# Mutating a minibinder against a DUF218 protein

An aspartate on a helix, with phenylalanines close by, marked the binding site on the target, a DUF218 domain-containing protein from Saccharomycetales. All structures and binding effects described here were inferred by computation, not observed.

Target sequence: MTTLILLPCHSVFVAAATSDPCQIQLEPQSDGPGCNQCDWILAPFQYEANDHLSFVEHIHKAFELLNADSDARLVISGGFTKDGVSISESDSYLQVGRLRGLITEQNKDRIYLDEYARDSYENLLLSIALFRKHTGKFPQRTQIVGFEFKRYRFLELHAKVLKLEHVEYFGIGPNYPDAATLQIPEHEWQTRRKCYFDDLHFSEKKFATDLFEQDWFGCIGSKLYQKKVSRDPLKRGNGKKFYSQDTEPILNAFLSFEQLTFPEAKALYDSLGPFPW

Starting binder sequence: MKEILSSSNRYSYELDIDGFEVYIKIYPNPNGTVSIELYIFNPKTNKLYEFDFLPYPLKSFTFEDIESALEEVLNEEALEEVKKLIDEFLEEDR

Structure prediction before any mutation:
Amino acid sequence: MTTLILLPCHSVFVAAATSDPCQIQLEPQSDGPGCNQCDWILAPFQYEANDHLSFVEHIHKAFELLNADSDARLVISGGFTKDGVSISESDSYLQVGRLRGLITEQNKDRIYLDEYARDSYENLLLSIALFRKHTGKFPQRTQIVGFEFKRYRFLELHAKVLKLEHVEYFGIGPNYPDAATLQIPEHEWQTRRKCYFDDLHFSEKKFATDLFEQDWFGCIGSKLYQKKVSRDPLKRGNGKKFYSQDTEPILNAFLSFEQLTFPEAKALYDSLGPFPW
Amino acid sequence: MKEILSSSNRYSYELDIDGFEVYIKIYPNPNGTVSIELYIFNPKTNKLYEFDFLPYPLKSFTFEDIESALEEVLNEEALEEVKKLIDEFLEEDR
């Protein structure tokens, strides 16, 4: 059974930290490359629960799945999303894998980089396109490694929209720091942790699932379209030119939907089928 | 103004100021920085703005550190309301 392992990226690893002492440093949770906050270009919400440690866990889990199944292919997915930064999210994740000794002779030819994805829908869509581009086949099974709070958007929205069968989601983190680490009383810790997760889930609903329920593809004119364009400072788009060299017409239709309004794209989507994957 | 979540160290607000839809979240990080998330939508222009500020040292952060970016997007009334929220946070958490 041909398996796609999708590792969506959440940040850019900026290589080994400089010797510059200017950054405020958390207590060392460090266990090698990628384990310091300053190793990454983090968004504001990614600091409080030390999300970078979850990125490292995601990487390790993805390589664990890859090594356990010789027929699997790993797609690390994330474009050039940071202005002034010359490495893609996906290539930076691969560098963490390399520095942590996860790339081997057995697995090195089964790791592919999608350097175009600008949101979670594109993580999944473009990973399928890249899997097809490298193997000539569509995946029969899909395994996704990411944050637990994103499980619903991947399984109940993106995978359903793409009509994928046999999709598994491995949810890891975020892991809120314990009371001893924060140096606060247990009752205060319980309140802060609850507020953190309540806010995380509110934000997931407001800024992701509510939007994707109204616009499955990130179509032109939408908030989702504006968000993904803002994550594309090099103006590379969704990789349609790179991926549509494969002549599969349903995949090419998906790559074109963002140029339409959602009602227009939905009307074309409703006429698609049967799906080759 | 609608306060969404509040705790001893976290402020999240959803605002409708002079037609702008503003979501703002302010909180200190364990590493001594402060995180500020801003999501601004202008329905009159259909323009969305998300601000990806690096966290600031909490002890030295002021509204002026982000003011120039917000001035390009918000009108004066909306800017003053955001400033009030940030100043209130700094009064309580510094």

That aspartate, Asp199, faced the strands of the 94-residue binder, as did the target's Pro44, Phe45 and Tyr47 and its stretch from Lys223 to Lys227. Each trial mutated the template, meaning the best design so far.

## Trial 1: K25S+E37M+D52Y

K25S+E37M+D52Y scored below the template. Shortening binder Lys25 removed its salt bridge to target Asp199, and binder Ser12 lost its hydrogen bond there too. Met37 stayed against target Pro44 and Phase45's neighbourhood, touching both Pro44 and Phe45, while Tyr52 settled onto Ala43 and Pro44. That packing apparently could not offset the polar losses.

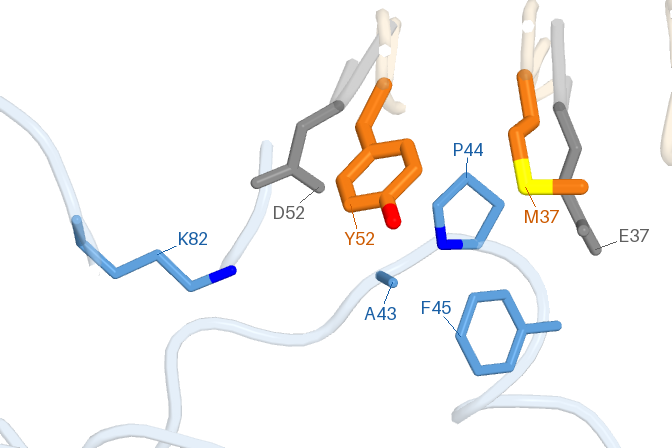
D52Y and E37M near target Ala43, Pro44 and Phe45, with old side chains gray, new ones orange and target residues blue. Only one of the repeated predictions is pictured each time, with dashes for its possible hydrogen bonds; the discussion ignores those that don't recur across predictions.

## Trial 2: F41L+F53L

F41L+F53L was predicted to be very harmful. Leu41 still touched target Lys223, and position 53 remained marginal, but binder Asn46 and Leu48 lost backbone hydrogen bonds to target Gln226. One or both rings may have braced this edge of the sheet.

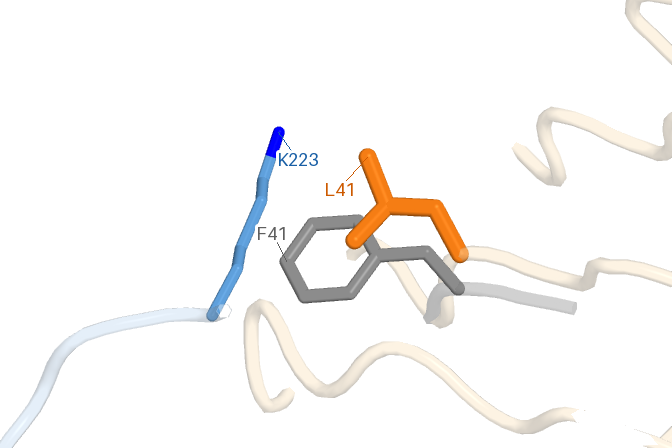
F41L beside target Lys223.

## Trial 3: F41T+L48I

F41T+L48I made binding far less likely, by the model. Binder Phe41 had rested on target Lys223, and Leu48 on Lys223, Gln226 and Lys227. The variant could not be placed reliably, so poorer packing along those long side chains was only a possible cause.

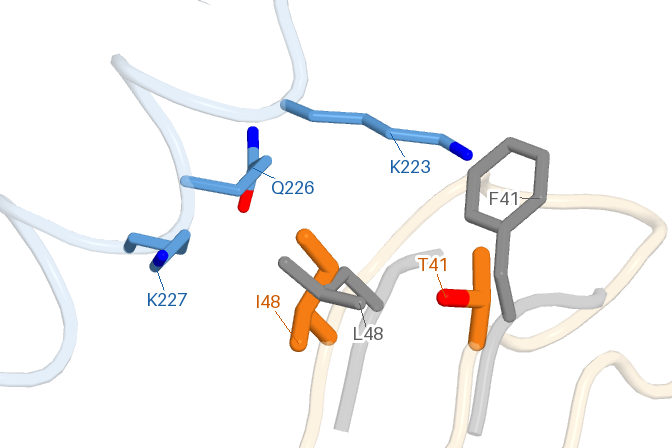
L48I and F41T with target Lys223, Gln226 and Lys227.

## Trial 4: I4A+Y23H

With I4A+Y23H, the design scored far below the template. Binder Ile4 and Tyr23 had covered target Phe202, with Tyr23 also touching Phe207 and hydrogen bonding to Asp199. No dependable arrangement emerged for the variant, but smaller, less hydrophobic side chains plausibly suited this aromatic patch poorly.

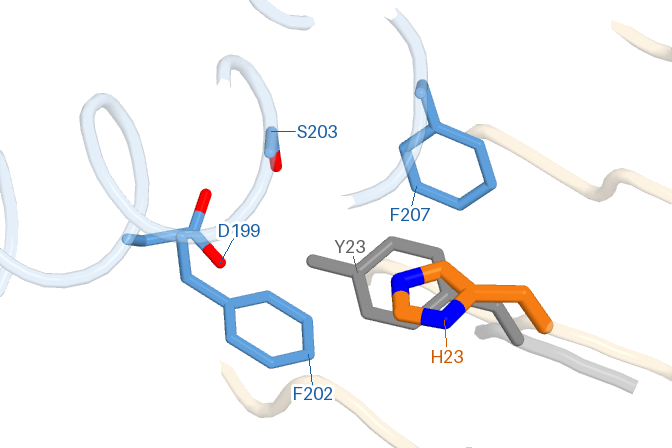
Y23H among target Asp199, Phe202, Ser203 and Phe207.

## Trial 5: Y27F+K47L

Y27F+K47L was predicted to be helpful. Binder Tyr27 had only grazed target Pro44 and Phe45, whereas Phe27 packed against both, perhaps fitting this nonpolar surface better without a hydroxyl. Leu47 likewise made firmer contact with target Gln226 than lysine had. Either could have been responsible, and both entered the template.

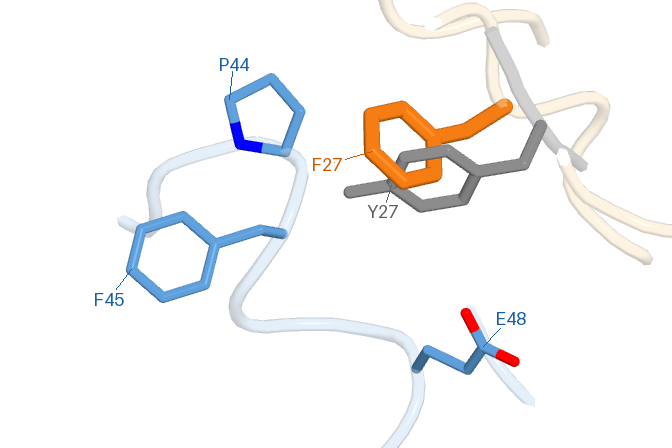
Y27F near target Pro44, Phe45 and Glu48.

## Trial 6: S8D+N9E+S12A

By the model, S8D+N9E+S12A was less likely to bind. Asp8 lost the serine's hydrogen bonds to target Glu188 and Arg192. Glu9 traded a hydrogen bond to target Glu48 for a salt bridge to Arg192, but lay near Glu188, where repulsion probably reduced the gain. Ala12 gave up a faint contact with target Asp199.

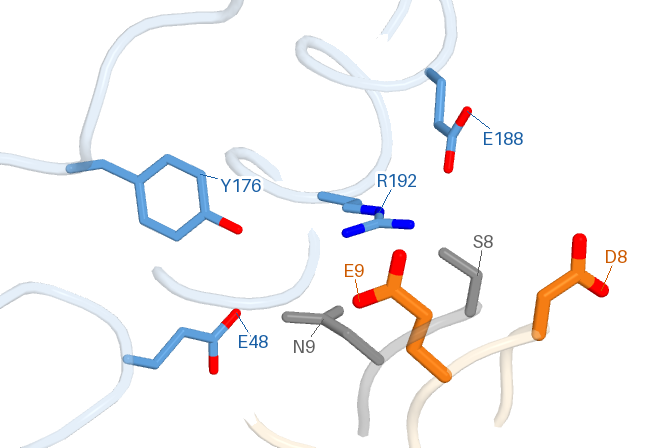
N9E and S8D with target Glu48, Glu188 and Arg192.

## Trial 7: Y39I+F53M

Y39I+F53M scored below the template. Ile39 still met target Phe207, and Met53, like the phenylalanine, hardly reached target Pro44. These contacts explained little, although elsewhere binder Leu5 left target Phe202 and binder Glu50 lost its salt bridge to target Arg231.

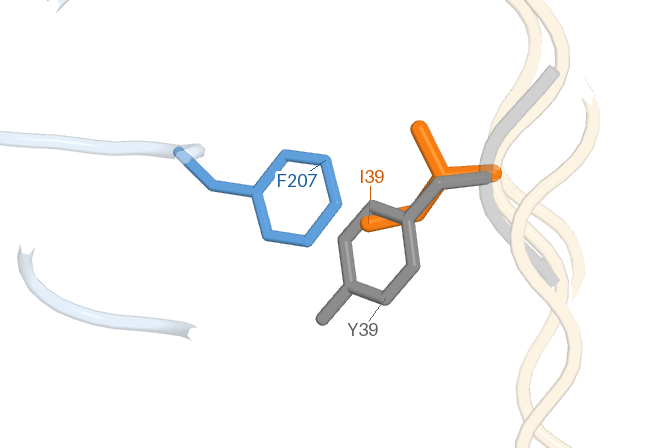
Y39I beside target Phe207.

## Trial 8: N29F+P30R+E37N

N29F+P30R+E37N scored above the template. Binder Asn29 had touched target Ile24, and Phe29 reached Tyr47 as well. Arg30 kept contact with target Leu26, while Asn37 kept Pro44 but lost a hydrogen bond to the Phe45 backbone. Wider hydrophobic coverage was a plausible cause, though no mutation was tested alone. All three were carried forward.

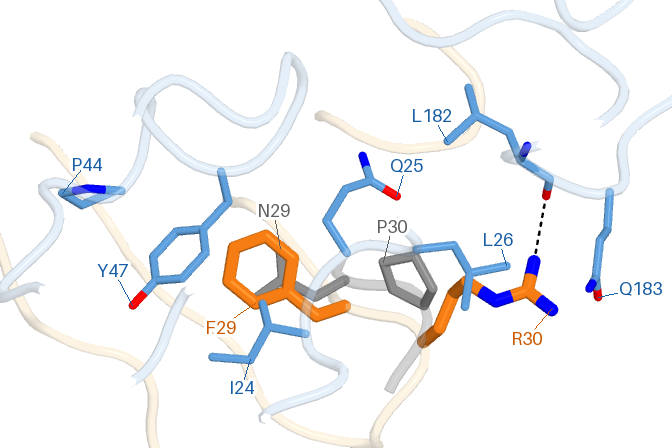
P30R and N29F near target Ile24, Leu26 and Tyr47.

## Trial 9: L5R+L48H

L5R+L48H was far less likely to bind, by the model. Arg5 gained a salt bridge to target Asp199 but lost the leucine's packing against Asp198 and Phe202. His48 kept target Lys223 and let go of Lys227. The extra charge pair seemed a poor exchange for nonpolar contact.

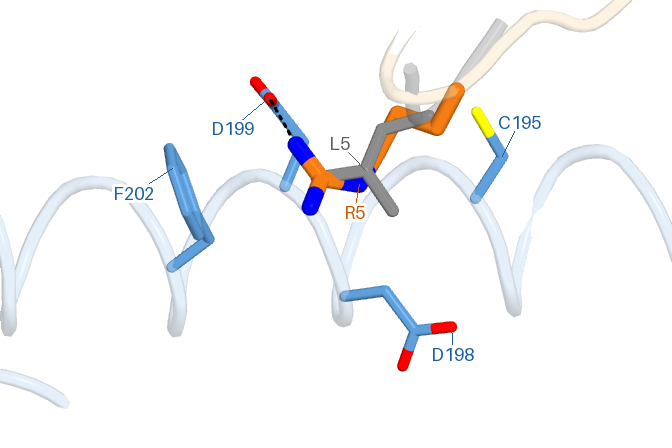
L5R with target Asp198, Asp199 and Phe202.

## Trial 10: F29Y+L47T

F29Y+L47T was predicted to be harmless, scoring about level with the template. Tyr29 preserved the ring's contacts with target Ile24 and Tyr47 and added a hydrogen bond to the Pro44 backbone. Thr47 still lay against target Gln226. With no clear gain, neither was kept.

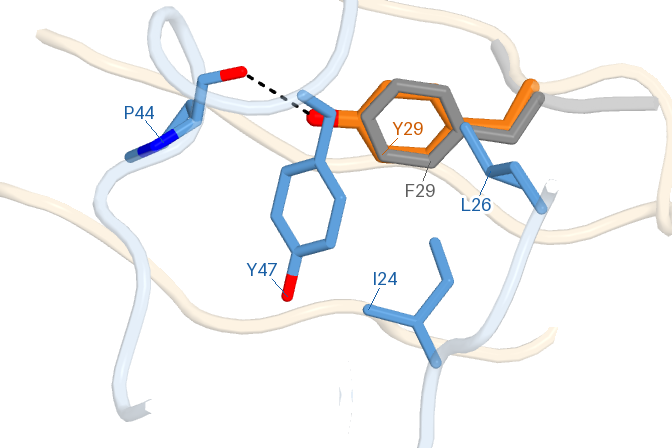
F29Y among target Ile24, Leu26, Pro44 and Tyr47.

## Trial 11: S6K+K25E

S6K+K25E scored far below the template. Reversing the charge of binder Lys25 removed its salt bridge to target Asp199 and its hydrogen bond to Ser203, while Lys6 found no lasting partner. The binder shifted, and its Ser8 lost hold of target Glu188 and Arg192. Together with trial 1, this suggested that position 25 needed a positive charge.

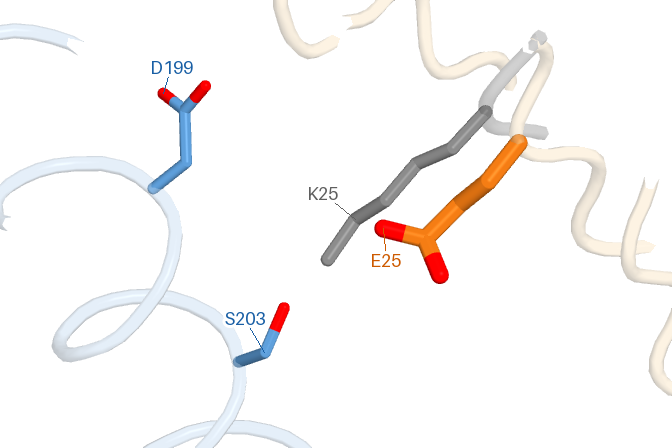
K25E near target Asp199 and Ser203.

## Trial 12: F27Y+F29L

F27Y+F29L was predicted to be strongly harmful. Tyr27 retained contact with target Pro44 and Phe45, but Leu29 lost target Tyr47 and scarcely reached Ile24. Since tyrosine had been tolerated at 29, the missing ring was a likely cause, though the restored hydroxyl at 27 may have contributed.

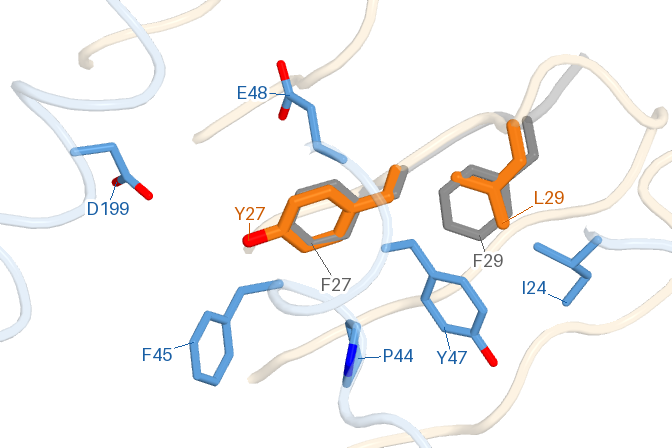
F27Y and F29L with target Ile24, Pro44, Phe45 and Tyr47.

## Trial 13: L5F+P55G

L5F+P55G made the design more likely to bind, by the model. Phe5 met target Asp198, Asp199 and Phe202 as leucine had, possibly covering them more fully. Gly55 gave up most of the proline's contact with target Ile24 and Tyr47. Elsewhere, binder Ser12 regained its hydrogen bond to Asp199, and binder Tyr23 its contact with Phe202. Both mutations joined the template, their separate effects unresolved.

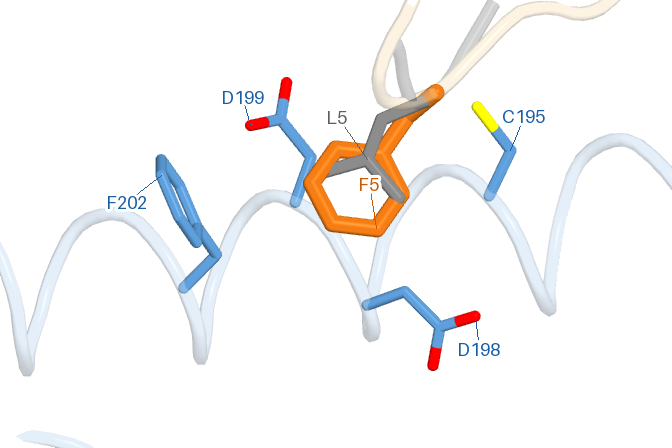
L5F beside target Asp198, Asp199 and Phe202.

## Trial 14: E21R+I36E

E21R+I36E scored far below the template, and no trustworthy complex was obtained. Binder Glu21 had formed a salt bridge with target Lys206, which arginine would be expected to repel. Ile36 had hardly touched the target, so a charge there may instead have disturbed the binder's fold.

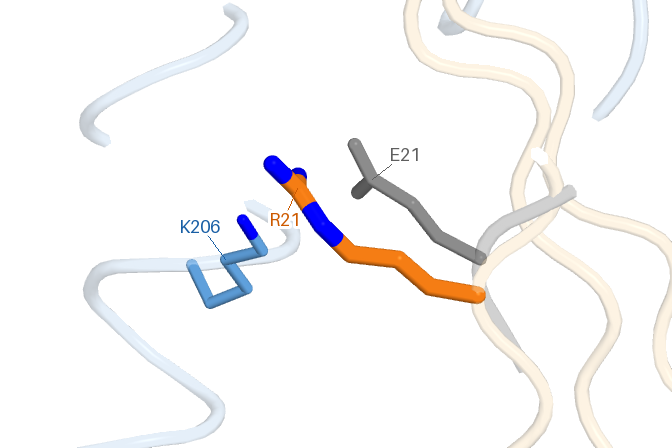
E21R overlaid on the template's pose, near target Lys206.

## Trial 15: S12V+L48Y+L54V

By the model, S12V+L48Y+L54V was about as likely to bind as the template. Val12 lost the hydrogen bond to target Asp199, but Tyr48 still spanned target Lys223 and Lys227, and Val54 still met target Ile24, Pro44 and Tyr47. Preserved packing probably explained the tolerance. The template stayed unchanged.

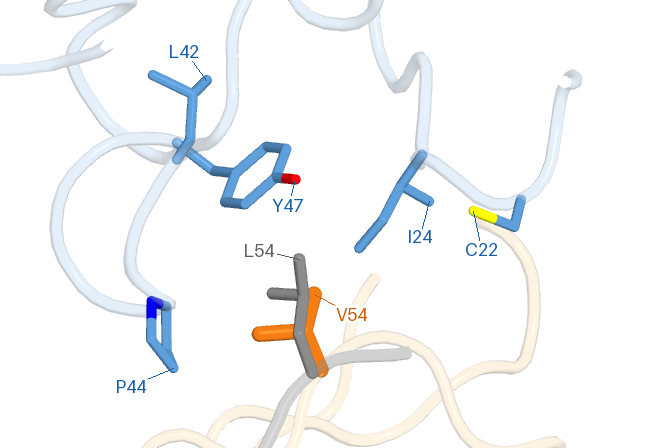
L54V among target Ile24, Pro44 and Tyr47.

## Trial 16: R30K+F53N

R30K+F53N was predicted to be very harmful. Lys30 reproduced the arginine's contacts with target Leu26 and Glu27, and position 53 remained peripheral. However, neighbouring binder Leu54 came away from target Ile24 and Tyr47, suggesting that Phe53 had supported its strand.

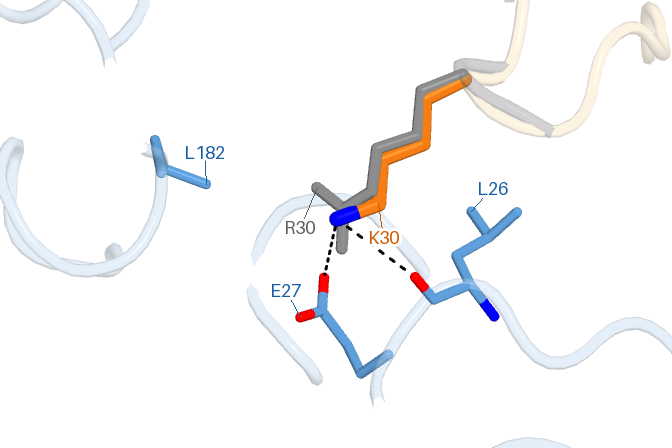
R30K near target Leu26, Glu27 and Leu182.

## The final design and the target's preferences

The best design came from trial 13. It carried L5F+Y27F+N29F+P30R+E37N+K47L+P55G and scored far above the start, with a confidently predicted interface.

Final binder sequence: MKEIFSSSNRYSYELDIDGFEVYIKIFPFRNGTVSINLYIFNPKTNLLYEFDFLGYPLKSFTFEDIESALEEVLNEEALEEVKKLIDEFLEEDR

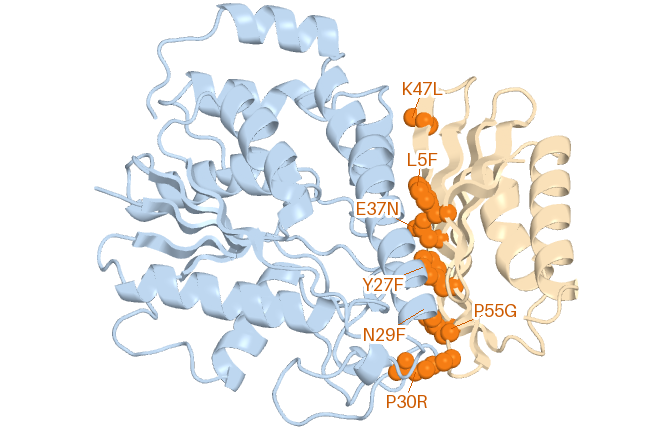
The final complex, with the target pale blue, the binder pale orange and side chains that differ from the start as orange spheres.

The predictions favored hydrophobic packing around well-matched charges, although mutations came in groups and individual roles remained inferences. Target Asp199 was best served by binder Lys25 alongside Arg10, with Ile4, Phe5 and Tyr23 covering nearby Phe202. The target patch of Ile24, Pro44, Phe45 and Tyr47 suited phenylalanine at binder position 27, an aromatic ring at 29 and leucine or valine at 54. Target Lys223 and Lys227 suited binder Phe41 with leucine or tyrosine at 48. Neutral hydrogen-bonding residues were preferred at 8 and 9, and glutamate at 21.

The predictions argued against removing the positive charge at 25, placing like charges together, trading packing at 5 for a salt bridge, or replacing binder Ile36 and Phe53 merely because they made little contact with the target.